The target was type-1 fimbrial protein subunit A from Burkholderiaceae, and the sequence used may represent a single domain of it. Its binding site combined strand residues with loops, which presented both a lysine-bearing polar stretch and a run of acidic side chains.

Target sequence: MYVTLTDATNPGNTSKTLSLSKDSTAGGVGLQILKDDEVLGYGPESAAIGNTNQWLGGSVAQGAAGMTIPLRARYVQTSPRITSGTANAIANFTMSYQ

Starting antibody Fv, heavy and light variable domains: VH: QVQLQESGPGLVAPSQSLSITCTVSGFSLTTRSINWVRQPPGKGLEWLGMIRSDGSTNYNSALKSRLSISKDNSKSQVFLKMNSLHTDDTARYYCARSSDSYPAYWGQGTTVTVSS VL: DIVLTQSPASLSASVGETVTITCRASGNIHLDLAWYQQKQGKSPQLLVYYASNLADGVPSRFSGSGSGTQYSLKINSLQPDDFGSYYCQHVYNNPYTFGGGTKLEIK

The two are predicted to dock like this:
């Protein structure tokens, strides 16, 4: 099973930094999502094979109740100056069974 | 403690194949990515490719046709294979574990000399 | 493939000086840039990740900056231990290319 993350605030984003939502008030920061120690990038909201920044989520055995994909989030500085405030972000994920 | 150690053949003849093993400890290959990087004598670093925790790979575009990266998670080993060696493939070969996508923990490297 | 061009290729400086090394990318790499230090005969060591974040244990006299296609590493108050080679690398997309390197020598 493969996964593509999409930056909901900026759907054209193909970088590894998730945009803060438009109602966020913090500045000079972005958010990164990690699988293990790999920072994930963003791609189209599509189940197509070979999407930009598509990654393997794992295999689901027949009859399994589901699967768990542990993710971490962290802030990163994106500008020389950081201003305090709220920092919210939204990523959509799209699964592709291949 | 994170450790990586490369083991290779030392001297290899042109047109033969190179096999290097990276043995790791202090982390699991099921949760971490490994990069391969080489450095010809007196020259800069060249990224060769990587293998992710899920087994997916990416390769340097110029070397892709000759290069293969694989691993054995249960043995904590990552393998680099390069076919059709040239004398220009003489270099020190490193494996490195990523941290947040960046090669952060490096082995000491192993020198491979391609010479007849 | 994104090409990283480092300048200068070599640089001589005295202890206590401040130096700046640049890395120019052939396309936007969106801050996905690292800097490495390599001392003679040693493995590379990560100094900076995501353009401006210092790796653990790296002295604050090192700083990274930049955006888009232009990035810099600044070393304030050079110490004897800072001489060696410096490389940038991007991890924006495949392949994760390195710059050509900058050799920093004692004057």
């Amino acid at each position: 099973m493969y996964v593509t993350l999409t930056d909901a605030t900026n759907p054209g984003n193909t970088s590894k930094t998730l945009s803060l939502s438009k109602d966020s008030t913090a500045g000079g920061v972005g958010l990164q999502i990690l699988k293990d120690d790999e920072v994930l990038g963003y791609g189209p909201e599509s189940a197509a094979i070979g999407n930009t920044n598509q990654w393997l989520g794992g295999s689901v055995a027949q009859g399994a109740a589901g699967m768990t994909i542990p993710l971490r989030a962290r802030y990163v500085q994106t500008s020389p100056r950081i201003t305090s405030g709220t920092a919210n972000a939204i990523a959509n994920f799209t699964m592709s069974y291949q | 403690q994170v450790q990586l150690q490369e083991s290779g053949p030392g001297l290899v003849a042109p047109s033969q194949s190179l096999s290097i093993t990276c043995t790791v400890s202090g982390f699991s290959l099921t949760t971490r990515s490994i990069n391969w990087v080489r450095q010809p004598p007196g020259k800069g670093l060249e990224w060769l490719g990587m293998i992710r925790s899920d087994g997916s790979t990416n390769y340097n575009s110029a070397l892709k046709s000759r290069l293969s990266i694989s691993k054995d998670n249960s043995k904590s080993q990552v393998f680099l294979k390069m076919n059709s060696l040239h004398t220009d493939d003489t270099a020190r070969y490193y494996c490195a574990r990523s941290s947040d996508s960046y090669p952060a923990y490096w082995g000491q490297g192993t020198t491979v000399t391609v010479s007849s | 493939d994104i090409v990283l061009t480092q300048s200068p290729a070599s640089l001589s400086a005295s202890v206590g000086e401040t130096v700046t090394i640049t890395c120019r990318a052939s396309g936007n790499i969106h801050l996905d840039l690292a800097w490495y230090q390599q001392k003679q005969g040693k493995s590379p060591q990560l100094l900076v990740y995501y353009a401006s974040n210092l790796a653990d244990g790296v002295p604050s006299r090192f700083s990274g900056s930049g955006s888009g296609t232009q990035y810099s590493l600044k070393i304030n108050s050079l110490q004897p231990d800072d001489f060696g080679s410096y490389y940038c690398q991007h991890v924006y997309n495949n392949p994760y290319t390195f710059g050509g390197g900058t050799k920093l020598e004692i004057k």

Residues were numbered sequentially along each chain, not by an antibody scheme, and those marked heavy or light belong to the binder. All structures and binding changes were computed from modeled interfaces, not measured.

In the starting model, the heavy chain engaged the target's acidic Asp36, Asp37 and Glu38, while heavy Asp100 formed salt bridges with target Arg72 and Arg74. The light chain covered target Thr14 to Thr17, Val76 and Thr78. Each step was made on, and compared with, the best design so far.

The first step, light Leu31→Lys/Asp32→Asn, was predicted to bind more weakly. In CDR-L1, Leu31 had rested against target Thr78 and Asp32 against target Lys16, but the variant could not be placed reliably. Adding a positive charge and removing a negative one near a lysine may have been unfavorable. Neither substitution was kept.

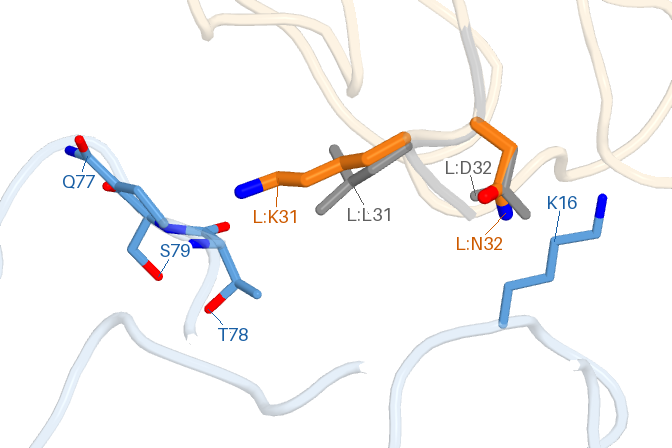
Light Leu31→Lys/Asp32→Asn overlaid on the earlier pose near target Lys16, Gln77, Thr78 and Ser79, with old side chains in gray, new ones in orange and target residues in blue. In every panel, a dashed line is a polar contact in that particular model; a bond that most other predictions lack is treated as absent in the text.

Heavy Thr31→Asn/Asp54→Phe left predicted binding about the same. Asn31 in CDR-H1 sat against target Asp36, which threonine had only grazed. Phe54 in CDR-H2 kept the contact with target Leu56 and also reached Lys35, while heavy Arg52 gained a salt bridge with target Glu38. The added contacts brought no evident benefit, and the pair was set aside.

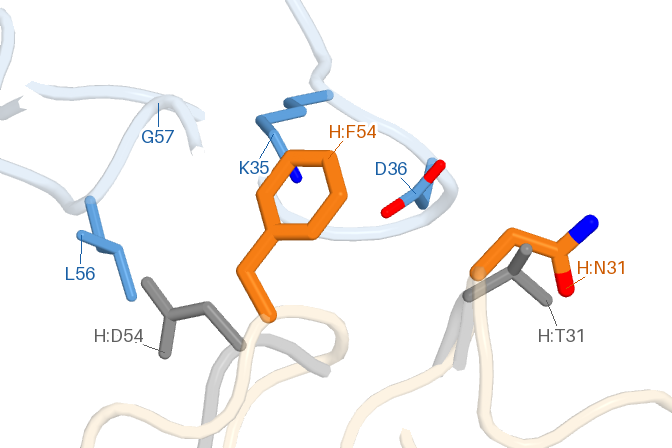
Heavy Thr31→Asn/Asp54→Phe with target Lys35, Asp36, Leu56 and Gly57.

With heavy Ser53→Lys/light Asn53→Ser, the antibody was predicted to bind more weakly. Heavy Ser53 had hydrogen-bonded to target Asp36, whereas light Asn53 in CDR-L2 had only brushed target Gln77. The variant's position was uncertain. A long lysine may have been a poor substitute for the short hydroxyl despite its complementary charge, although the light-chain change could also have contributed. Both were discarded.

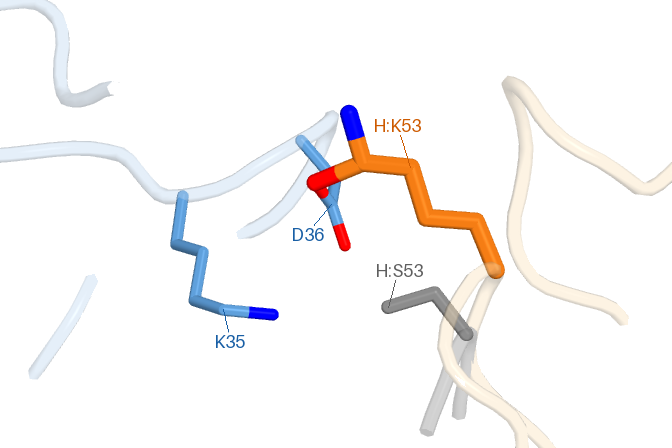
Heavy Ser53→Lys beside target Lys35 and Asp36.

Heavy Thr31→Val alone made little difference to predicted binding and was not retained. Like the similarly shaped threonine, valine made only glancing contact with target Asp36 and Asp37, suggesting that the hydroxyl had contributed little.

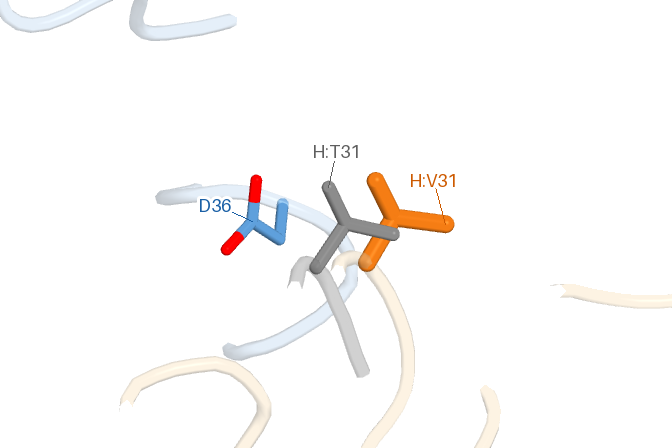
Heavy Thr31→Val next to target Asp36.

Light Tyr50→Phe was predicted to bind more tightly and became the best design so far. This CDR-L2 ring stayed against target Val76 but lost its hydrogen bond to target Thr17. The contacts alone did not explain the gain. One possibility was that the hydrogen bond had not repaid the cost of removing water from the hydroxyl, so that a nonpolar ring better suited the valine surface.

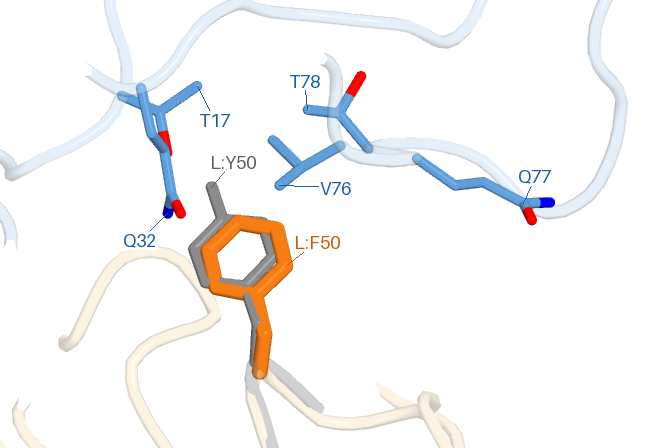
Light Tyr50→Phe among target Thr17, Gln32, Val76, Gln77 and Thr78.

Next, heavy Ser33→Thr gave essentially unchanged predicted binding. Threonine preserved the hydrogen bond from this CDR-H1 position to target Glu38 and added a backbone hydrogen bond to target Asp37. The extra methyl group appeared to be tolerated, but the substitution was not adopted at this step.

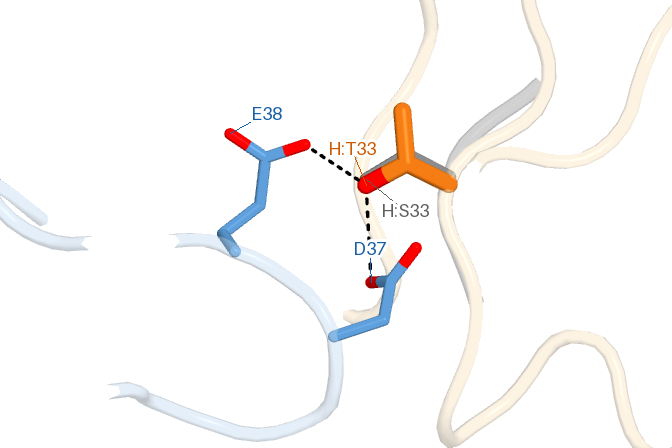
Heavy Ser33→Thr facing target Asp37 and Glu38.

The variant heavy Ser98→Asp/light Asp32→Ala was predicted to bind far more weakly and was dropped. Ser98 in CDR-H3 had lain at the edge of target Asp37 and Glu38, and light Asp32 had contacted target Lys16. No dependable arrangement of the complex emerged. The pair put a carboxylate near acidic residues and removed one beside a lysine, and either change could plausibly have been costly.

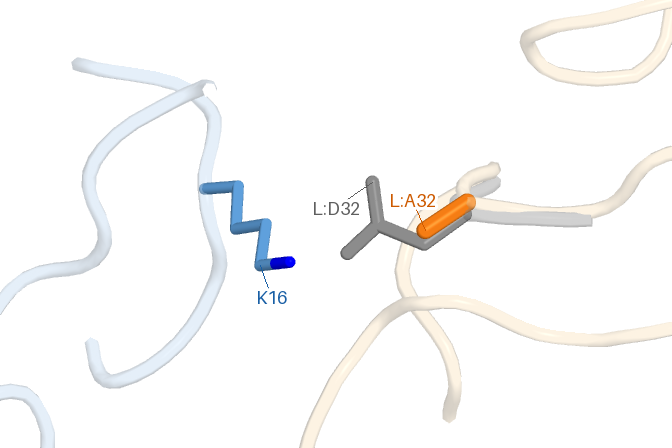
Light Asp32→Ala, superimposed on the earlier pose, beside target Lys16.

Predicted binding held roughly level after heavy Arg32→Lys/Asp54→Ile. Lysine lay against target Asp37 as arginine had, and isoleucine took over the contact with target Leu56. The hydrogen bond from heavy Ser33 to target Glu38 disappeared. A hydrophobic side chain might have been expected to suit the leucine, but the pair offered no net advantage and was left out.

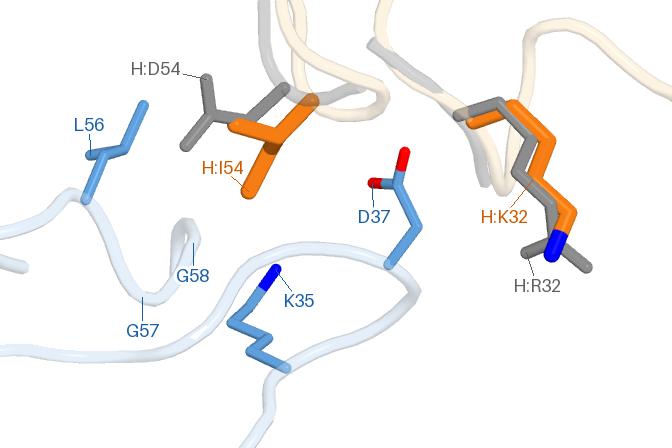
Heavy Arg32→Lys/Asp54→Ile with target Lys35, Asp37, Leu56, Gly57 and Gly58.

Heavy Arg32→Tyr/Ser101→Lys produced a design predicted to bind much more weakly. Arg32 had contacted target Asp37. Ser101 in CDR-H3 had shared a backbone-to-backbone hydrogen bond with that residue and also bonded to the backbone of target Val39. The variant lacked a credible binding position, and it was rejected. Such a close approach between backbones may have left no room for lysine, though the effect of tyrosine could not be separated.

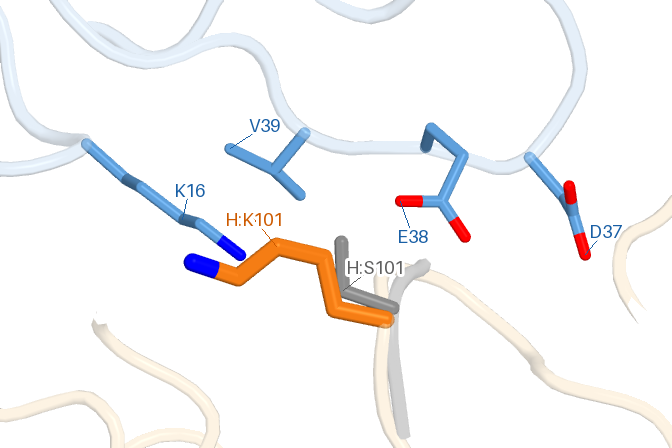
Heavy Ser101→Lys laid over the earlier pose, with target Lys16, Asp37, Glu38 and Val39.

For heavy Ser99→Arg, the prediction was about unchanged. Both side chains at this CDR-H3 position merely skimmed target Asp37, and arginine formed no salt bridge. Positive charge simply placed near the acidic loop appeared insufficient, so serine stayed.

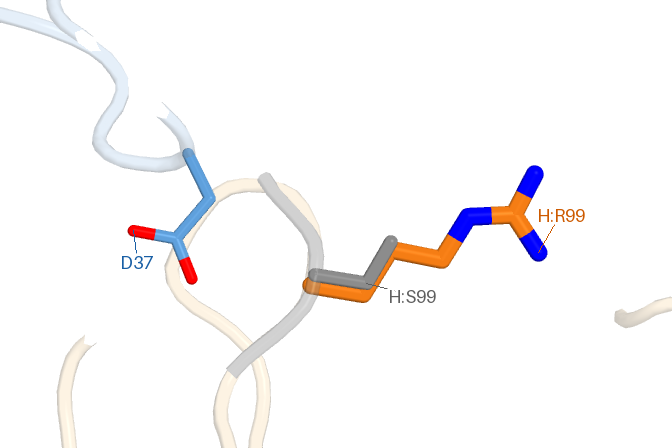
Heavy Ser99→Arg near target Asp37.

Heavy Ser33→Thr/Ser56→Thr was predicted to bind more tightly, and both substitutions were carried forward. Thr33 hydrogen-bonded to target Glu38 and also fitted against it. In CDR-H2, Thr56 reached target Leu56, whereas serine had made no consistent contact, and heavy Asp54 gained a salt bridge with target Lys35. Because Thr33 alone had been neutral, the gain probably required Thr56, by itself or in combination. Its methyl group offered a plausible partner for the leucine.

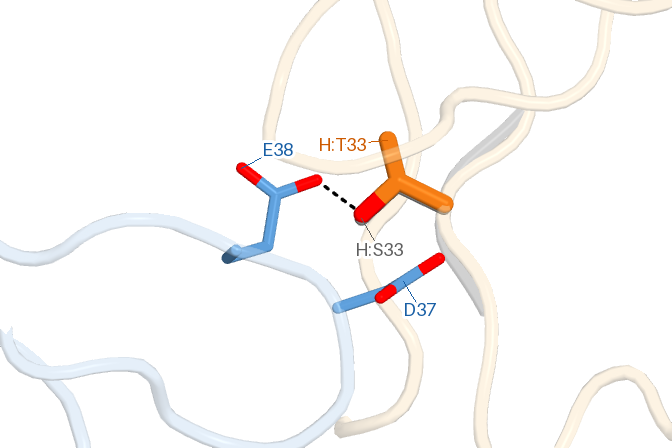
Heavy Ser33→Thr against target Asp37 and Glu38.

Heavy Ser98→Asn did not appreciably shift predicted binding. The amide formed a hydrogen bond to target Glu38, where serine had made only marginal contact with target Asp37. A neutral donor was chemically suited to the carboxylate, but this bond alone was not enough to displace the best design so far.

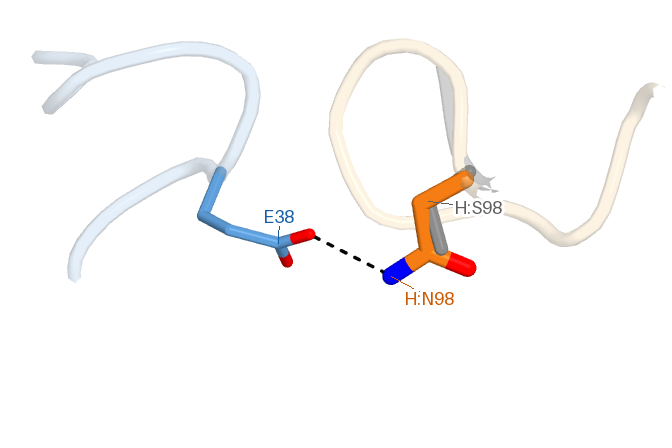
Heavy Ser98→Asn beside target Glu38.

The combination heavy Ser98→Asn/light Asp32→Glu was predicted to bind more tightly and became the best design so far. Asn98 again bonded to target Glu38. Light Glu32 kept the contact with target Lys16 and added a hydrogen bond to its backbone, while heavy Asp100 gained a backbone hydrogen bond to target Asp37. Comparison with the preceding step pointed to Glu32, possibly acting with Asn98. Its extra methylene presumably let the carboxylate reach the target backbone while keeping a negative charge near the lysine.

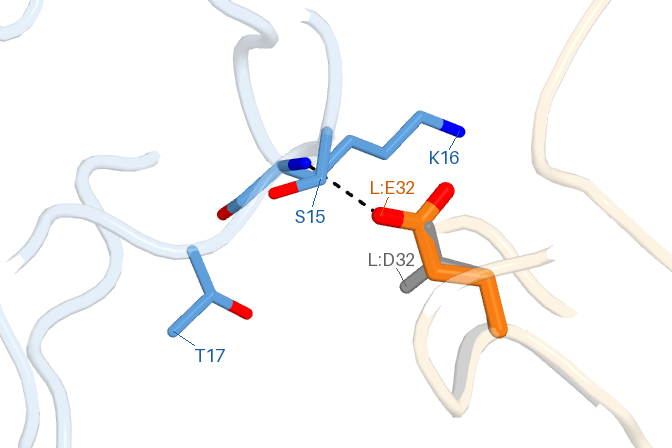
Light Asp32→Glu alongside target Ser15, Lys16 and Thr17.

After heavy Asp54→Gln/light Glu32→Trp, the antibody was predicted to bind far more weakly. Asp54 had contacted target Leu56, and Glu32 had bonded to the backbone of target Lys16, but the new complex could not be modeled with confidence. Earlier variants had tolerated phenylalanine and isoleucine at heavy 54, making the bulky, uncharged tryptophan the likelier cause, although this was not tested alone. The pair was abandoned.

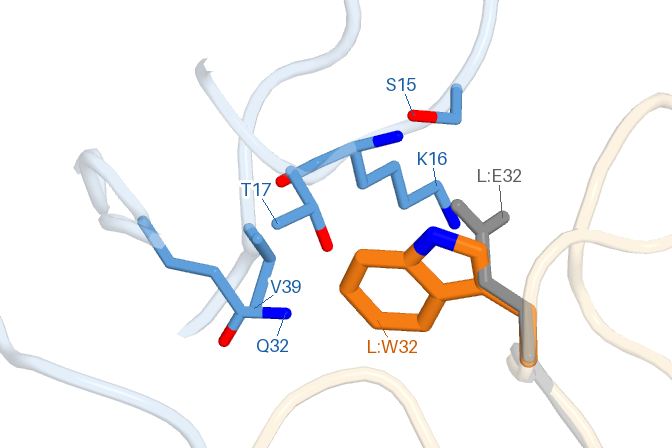
Light Glu32→Trp placed on the earlier pose, among target Ser15, Lys16, Thr17, Gln32 and Val39.

Heavy Asn98→Asp was predicted to bind much more weakly, and asparagine was retained. The hydrogen bond to target Glu38 vanished, and Asp98 made no stable contact. Also lost were the heavy Ser53 bond to target Asp36, the heavy Thr56 contact with target Leu56 and the heavy Asp100 backbone bond to target Asp37. Since aspartate and asparagine are nearly the same size, repulsion from the acidic loop was the likely explanation, consistent with the earlier variant containing Asp98.

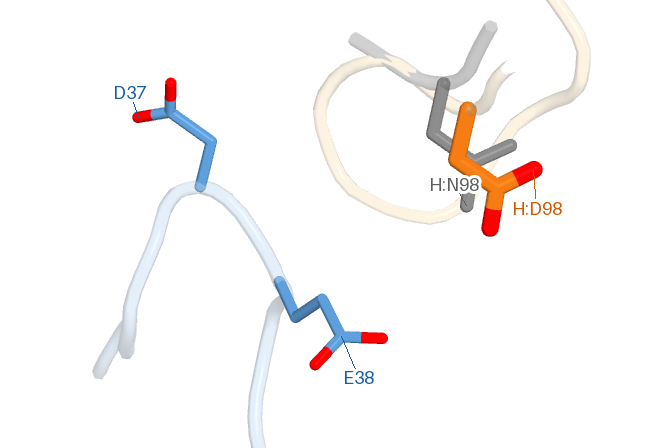
Heavy Asn98→Asp facing target Asp37 and Glu38.

Heavy Thr31→Val/Arg32→Asn was predicted to bind more tightly and was kept. Val31 now rested against target Asp36, and Asn32 added a hydrogen bond to the contact arginine had made with target Asp37. Heavy Thr33 gained hydrogen bonds to Asp37, including one through its backbone. Heavy Asp100 lost a backbone bond to Asp37 but also its close like-charge approach to that residue. Val31 had been neutral in an earlier design, which suggested a role for the compact Asn32 without isolating it.

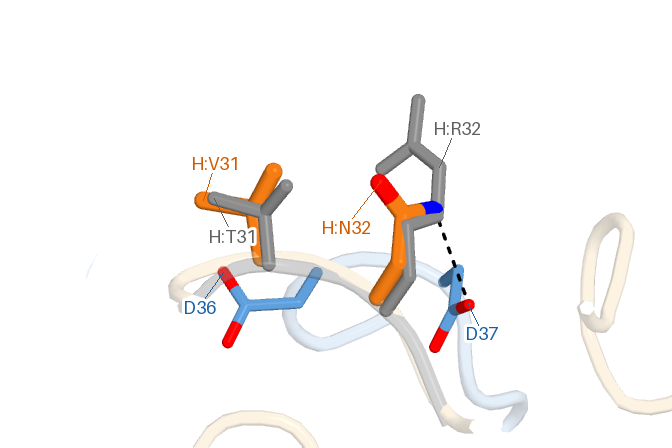
Heavy Thr31→Val/Arg32→Asn with target Asp36 and Asp37.

This last variant was the best overall. It carried heavy Val31, Asn32, Thr33, Thr56 and Asn98 with light Glu32 and Phe50, had a confidently modeled interface, and was predicted to bind far more tightly than the starting antibody.

Final sequence: VH: QVQLQESGPGLVAPSQSLSITCTVSGFSLTVNTINWVRQPPGKGLEWLGMIRSDGTTNYNSALKSRLSISKDNSKSQVFLKMNSLHTDDTARYYCARNSDSYPAYWGQGTTVTVSS VL: DIVLTQSPASLSASVGETVTITCRASGNIHLELAWYQQKQGKSPQLLVYFASNLADGVPSRFSGSGSGTQYSLKINSLQPDDFGSYYCQHVYNNPYTFGGGTKLEIK

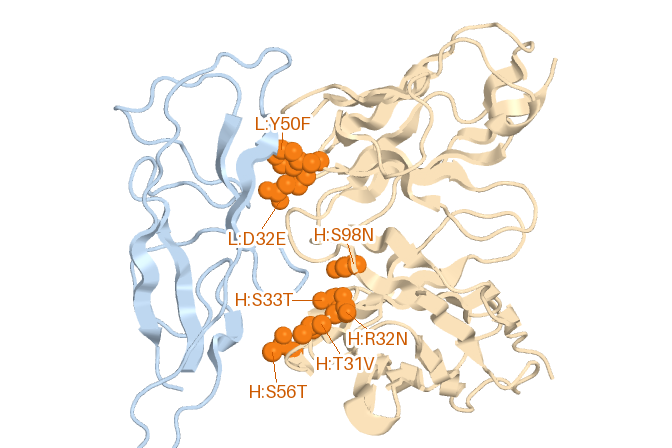
The whole final complex, with the target in pale blue, the binder in pale orange and side chains that differ from the start as orange spheres.

Overall, the predictions favored compact, neutral hydrogen-bond donors around target Asp36, Asp37 and Glu38, supplied by heavy Asn32, Thr33, Ser53, Asn98 and Ser101. Acidic side chains fitted where the target was basic: heavy Asp100 at Arg72 and Arg74, and light Glu32 at Lys16. Nonpolar contact was favored from light Phe50 to target Val76 and probably from heavy Thr56 to target Leu56, while light His30, Leu31, Val91 and Tyr92 remained as supporting contacts. The clearest feature to avoid was a negative charge at heavy 98, and arginine at heavy 99 added nothing. On the weaker evidence of paired substitutions, the predictions also disfavored lysine at heavy 53, heavy 101 or light 31, and loss of the carboxylate at light 32.